# Substitutions in a minibinder against a chitin-binding domain protein

The starting design is a 91-residue minibinder set against a bacterial chitin-binding type-2 domain-containing protein.

Target sequence: MEDFWEGKTPCWIILGCSKYVYLNCPAYQNREKPCWEHESTQCEKLIGIKKECKDCKVFSLYYKFSDKF

Starting design: SMKKFLADISVDGKVFRAEIFVDKDGYIVKLLGVKKKDFSLAQSIMMNANKVAKLFEDDPKMTEEEMFKLMKKEIKKDLKAKVEITWRLLN

Structure prediction before any mutation:
Amino acid sequence: MEDFWEGKTPCWIILGCSKYVYLNCPAYQNREKPCWEHESTQCEKLIGIKKECKDCKVFSLYYKFSDKF
Amino acid sequence: SMKKFLADISVDGKVFRAEIFVDKDGYIVKLLGVKKKDFSLAQSIMMNANKVAKLFEDDPKMTEEEMFKLMKKEIKKDLKAKVEITWRLLN
Repeated sequence: MEDFWEGKTPCWIILGCSKYVYLNCPAYQNREKPCWEHESTQCEKLIGIKKECKDCKVFSLYYKFSDKF
Repeated sequence: SMKKFLADISVDGKVFRAEIFVDKDGYIVKLLGVKKKDFSLAQSIMMNANKVAKLFEDDPKMTEEEMFKLMKKEIKKDLKAKVEITWRLLN
């Protein structure tokens, strides 16, 4: 089974989400793809607006590393 | 046993309202009224608030006043901004 977060620090750890938050987040529930490929993540819900993943620290960290190789 | 806080977090004069919930098993930070243009700033505030809420959850000696004082310090350091926080505990 594919796990995007294997060998990485998962987004819910980087963002400091507690279990009350990440257990209900599709990014945690479906680890095969990164948080920016999921709809309706908990960060969007708790901020209360549509997420801007291109400005997100998590996106910047891992999108760049996976870009070429 | 859940503690609920309402906080106004001012960052260089722009105010973010937060509901912060903490108990022995976890915490939730929810922001209110965030404008679309402020997503990155709101995320940074949420990340720092989560960090501090975890420290408060893990440290039985930390007071609520100490938690918000640390939250102000962390947000100020991260954003290099003038930060003020007003808060109150709800029942």

The binder meets the target mainly through its third strand and first helix. On the strand, Tyr27 hydrogen bonds to target Gly16 and Ser18, Ile28 rests against target Tyr20, Val21 and Leu46, and Leu31 pairs its backbone with that of target Leu46. On the helix, Phe39 covers target Ile47 and Ile49, while Gln43, Met47 and Asn50 gather around target Leu15.

All structures and outcomes here are computed rather than measured, with each effect judged by comparing predicted interfaces. Every step starts from the baseline, the best design so far.

## Step 1: G26E/Y27T

Binder Gly26 only grazes target Ser18 and Tyr20, while its neighbour Tyr27 lies against Ser18 and bonds to the Gly16 backbone. The pair of substitutions comes out behind in the prediction. Glu26 reaches target Tyr20, but Thr27 keeps only its backbone bond to Ser18, and binder Asp23 lets go of Tyr20. Either substitution could be responsible.

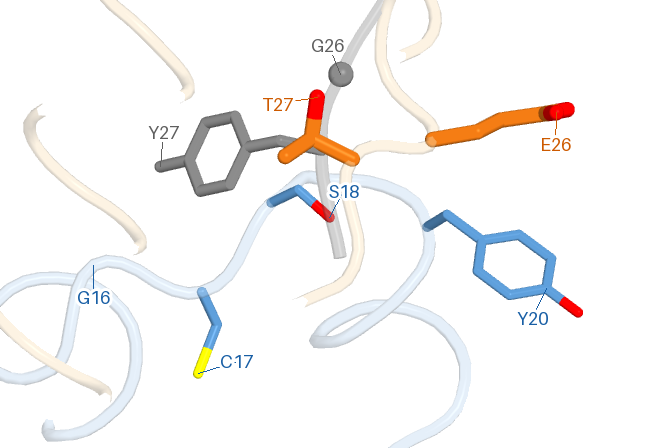
G26E/Y27T near target Gly16, Ser18 and Tyr20, with old side chains gray, new ones orange and target residues blue. In every panel, a dashed line is a polar contact in that particular model; the discussion ignores those that don't recur across predictions.

## Step 2: F39K

Binder Phe39 touches target Ile47, Ile49, Lys51 and Glu52. The prediction puts lysine behind the baseline. Lys39 forms a salt bridge with Glu52 but loses Ile47, suggesting that a charge pair cannot replace a ring covering hydrophobic surface.

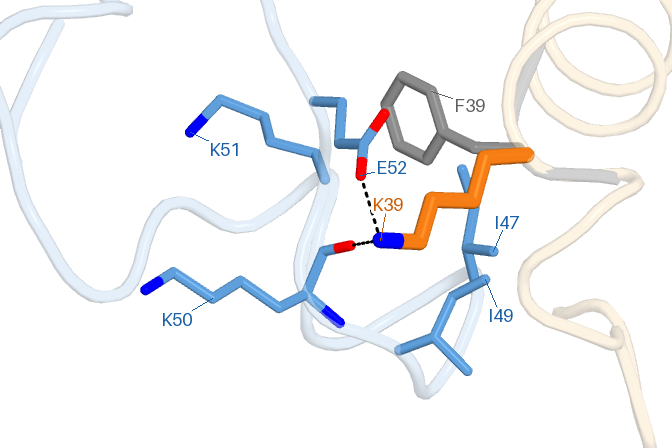
F39K beside target Ile47, Ile49 and Glu52.

## Step 3: Q43R

On the binder helix, Gln43 sits against target Leu15 and Cys56. Arginine comes out ahead in the prediction and enters the baseline. It keeps both contacts and adds target Ile47, while binder Ser40 gains a hydrogen bond to the backbone of target Asp55. The longer side chain probably fills this site better.

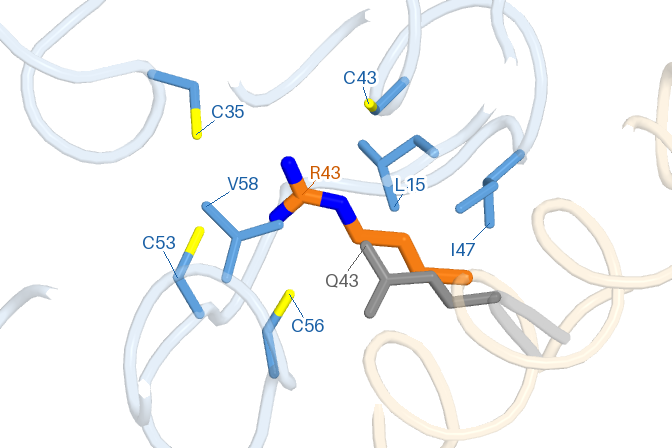
Q43R among target Leu15, Ile47 and Cys56.

## Step 4: Y27I

Binder Tyr27, the partner of target Gly16 and Ser18, now changes alone. Isoleucine comes out behind. The backbone bond to Ser18 survives, but the packing there and the bond to Gly16 disappear, probably because isoleucine lacks tyrosine's reach and hydroxyl.

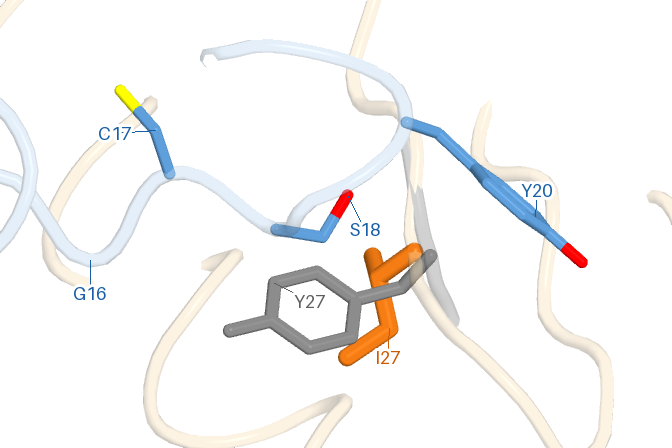
Y27I next to target Gly16, Cys17 and Ser18.

## Step 5: L31F

Binder Leu31 shares a backbone hydrogen bond with target Leu46 and leans on Ile47. The variant comes out about level in the prediction, so the baseline stays. Phe31 makes the same contacts, which suggests that either hydrophobic side chain serves.

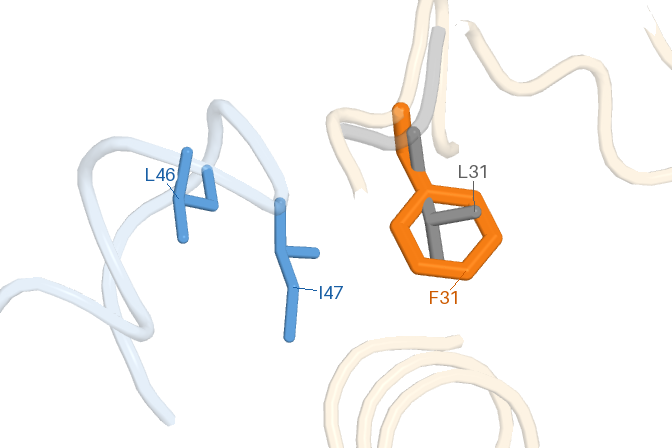
L31F alongside target Leu46 and Ile47.

## Step 6: K36A/F39K

Lys36, in a binder loop, skims target Ile49 and Glu52, part of the patch under Phe39. Together these substitutions fall behind. Lys39 again trades target Ile47 for a salt bridge with Glu52, and Ala36 hardly reaches Ile49. Given step 2, losing the ring may be explanation enough.

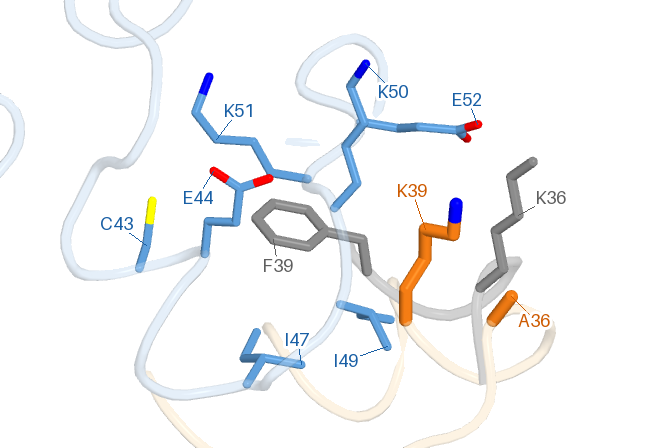
K36A/F39K near target Ile47, Ile49 and Glu52.

## Step 7: V29W/S40F

On the binder strand, Val29 has little contact with target Leu46; on the helix, Ser40 touches and bonds to target Asp55. This variant comes out far behind in the prediction. It cannot be placed reliably on the target, so its contacts are unknown. Either bulky ring might disturb the fold or the fit.

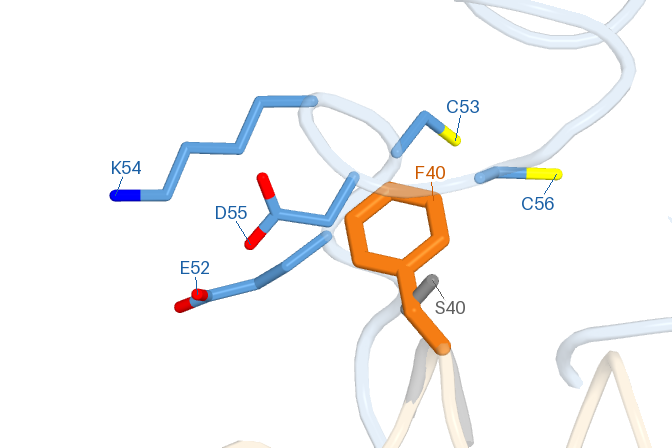
S40F by target Glu52, Asp55 and Cys56, with the variant laid onto the baseline's pose.

## Step 8: S40D

Binder Ser40, bonded to the backbone of target Asp55, becomes aspartate. The design comes out ahead and is the new baseline. Asp40 lies against Asp55, where like charges should repel, so its own contacts do not explain the gain. The benefit may be indirect: binder Arg43 gives up target Ile47 and now hydrogen bonds to the backbones of target Glu52 and Asp55.

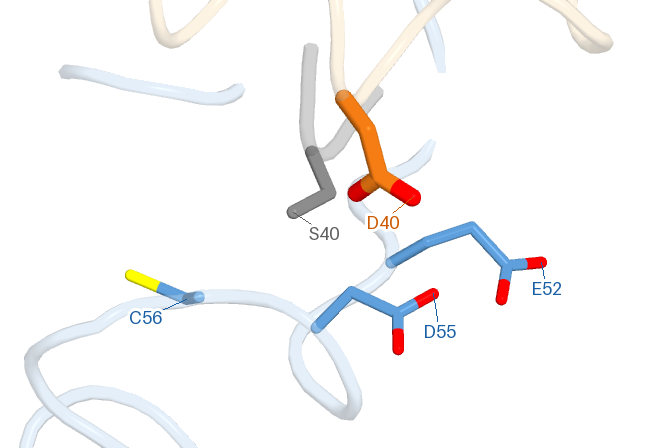
S40D beside target Glu52, Asp55 and Cys56.

## Step 9: K30V/K36F

Binder Lys30 rests on target Leu46, and Lys36 brushes target Ile49 and Glu52. The prediction leaves this pair far behind. No dependable pose emerges, and the effects of removing the two lysines cannot be separated.

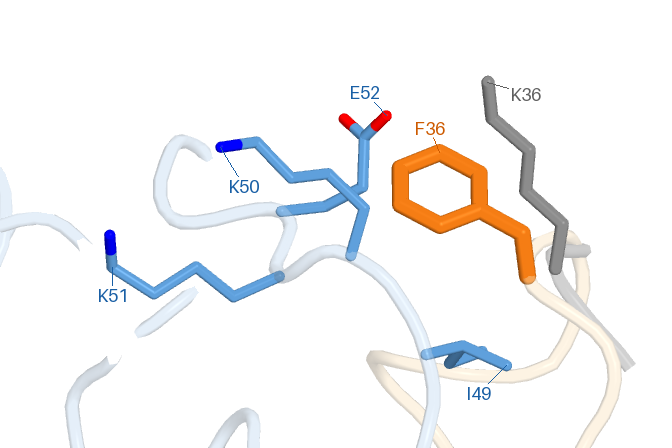
K36F near target Ile49 and Glu52, with the variant superimposed on the baseline's pose.

## Step 10: K30R

Arginine preserves the positive charge of binder Lys30, the strand residue lying on target Leu46. It comes out far behind, with no trustworthy placement and thus no contacts to explain why. Charge alone is apparently not enough here, and lysine's slimmer shape may matter.

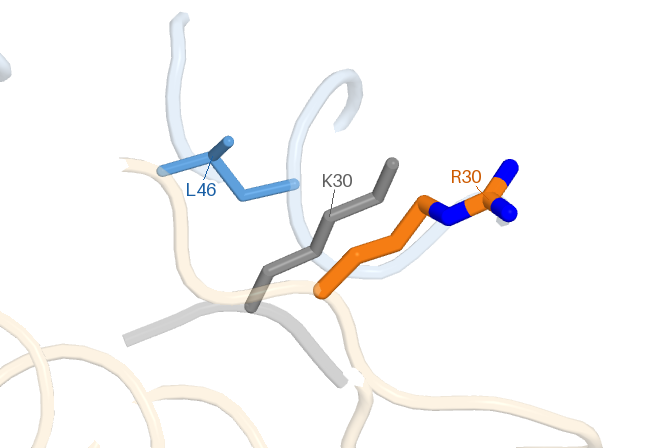
K30R next to target Leu46.

## Step 11: R43Q

Binder Arg43 touches target Leu15 and Cys56 and bonds to the Glu52 and Asp55 backbones. Restoring glutamine puts the design far behind in the prediction. Gln43 keeps the packing but exchanges those bonds for one to the backbone of target Lys57. The loss exceeds the gain in step 3, perhaps because arginine now also offsets the negative charge of binder Asp40.

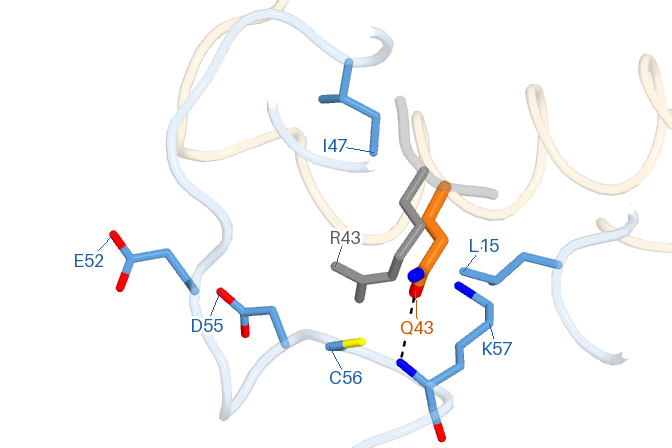
R43Q among target Leu15, Glu52, Asp55 and Lys57.

## Step 12: L31F/F39Y

Binder Leu31 and Phe39 both touch target Ile47, with Phe39 also spanning target Ile49 through Glu52. The combination comes out ahead in the prediction, and both substitutions are carried forward. Phe31 repeats leucine's contacts, while Tyr39 retains the ring's packing and adds a hydrogen bond to the backbone of target Cys43. Since L31F was level on an earlier baseline, the new hydroxyl is the likelier cause, though F39Y is not tested alone.

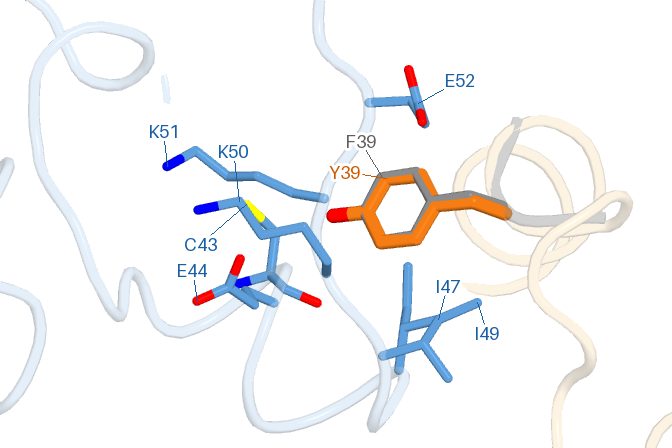
F39Y with target Cys43, Ile47, Ile49 and Glu52.

## Step 13: V29F

Binder Val29 lies just within reach of target Leu46. Phenylalanine comes out behind. Its ring scarcely meets Leu46 either, so the contacts offer no explanation; the added bulk may strain the binder's own fold.

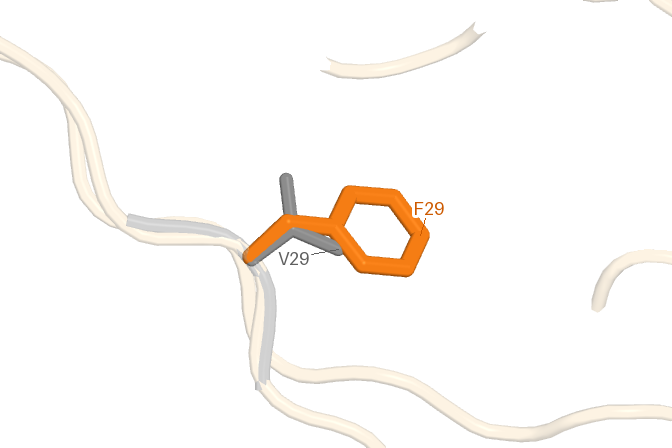
V29F, with no target residue close enough to be drawn.

## Step 14: Y27L/N50L

Binder Tyr27 and Asn50 hydrogen bond to the target backbone at Gly16 and Leu15, respectively. With leucine at both, the design lands far behind in the prediction, and its pose is uncertain. Leucine side chains cannot make these bonds, a plausible cause, though each substitution's share is unknown.

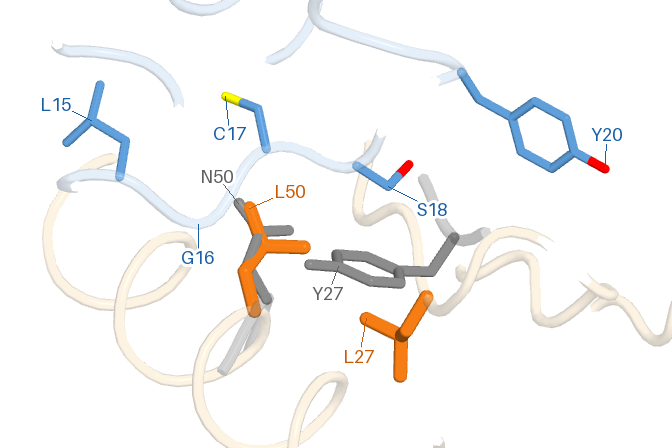
Y27L/N50L near target Leu15, Gly16 and Ser18, with the variant laid onto the baseline's pose.

## Step 15: V29T/R43W

Binder Val29 grazes target Leu46, while Arg43 bonds to the target backbone at Glu52 and Asp55. This pair comes out far behind. Thr29 stays peripheral, and Trp43 loses those bonds as it settles against target Leu15, Cys17, Cys43, Leu46 and Ile47. The pose shifts, and binder Tyr27 loses its hydrogen bonds too. The large ring may displace the binder, although V29T could contribute.

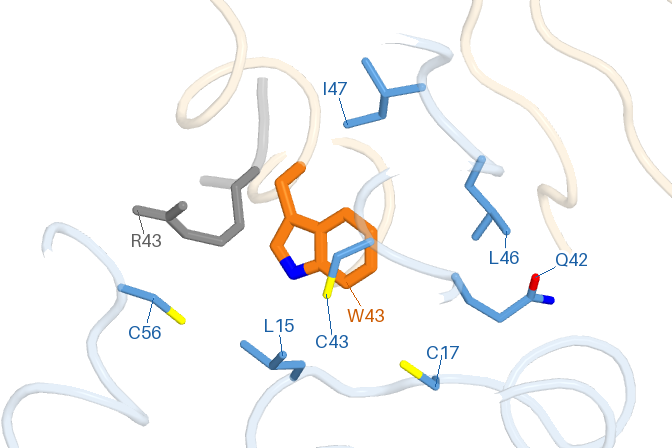
R43W among target Leu15, Cys17, Cys43, Leu46 and Ile47.

## Step 16: R43Q

Glutamine again replaces binder Arg43, still bonded to target Glu52 and Asp55, now with Phe31 and Tyr39 present. The prediction places it far behind. Gln43 bonds to the backbone of target Lys57 instead, and binder Tyr39 loses touch with target Lys50 and Glu52. Phe39 lost the same contacts in step 11, so arginine may help hold this target loop against the ring.

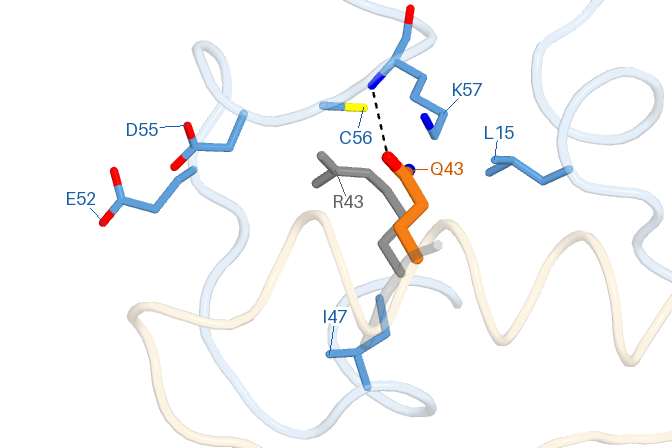
R43Q beside target Glu52, Asp55, Cys56 and Lys57.

## Step 17: Y39K

Binder Tyr39 bonds to target Cys43 and covers Ile47 and Ile49 through Glu52. Lysine comes out far behind in the prediction. It makes salt bridges with target Glu52 and Asp55 but loses the Cys43 bond and much of the packing, including Ile47. The site again seems to prefer a ring to a complementary charge.

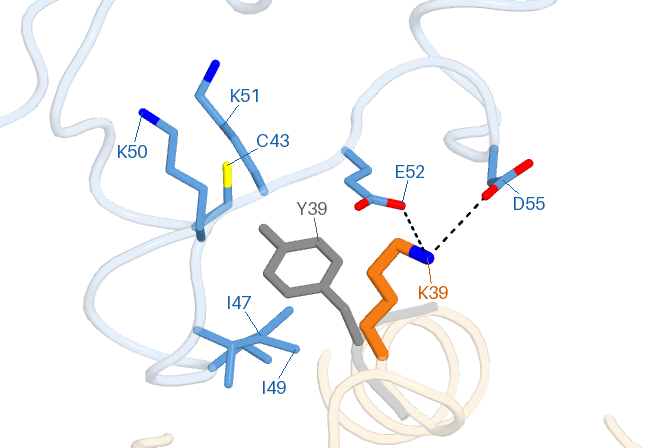
Y39K near target Cys43, Ile47, Glu52 and Asp55.

## The final design: L31F/F39Y/S40D/Q43R

The best design is the baseline from step 12. It comes out far ahead of the start in the prediction, with a confidently modelled interface.

Final design: SMKKFLADISVDGKVFRAEIFVDKDGYIVKFLGVKKKDYDLARSIMMNANKVAKLFEDDPKMTEEEMFKLMKKEIKKDLKAKVEITWRLLN

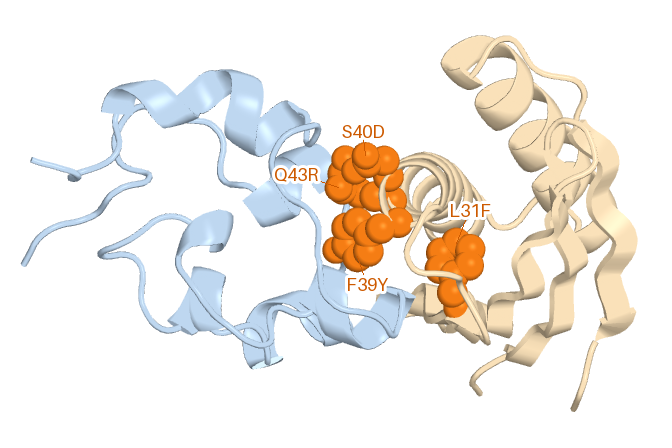
The final complex, with the target pale blue, the binder pale orange and side chains that differ from the start as orange spheres.

## What this target wants from a binder

The predictions favor side chains that combine packing with hydrogen bonds to the target's backbone. On the binder helix, that means an aromatic at 39, probably best as tyrosine, over target Ile47 and Ile49, and arginine at 43 reaching target Glu52 and Asp55. Alongside that arginine, aspartate is favored over serine at 40.

On the binder strand, they favor tyrosine at 27 for target Gly16 and Ser18, lysine at 30 against target Leu46, and either leucine or phenylalanine at 31. Binder Asn50 bonds to target Leu15 and seems worth keeping, though it is never changed alone.

They argue against trading the ring at binder position 39 for salt bridges, replacing Tyr27 with a smaller side chain, adding bulk at 29, or assuming that arginine can stand in for Lys30.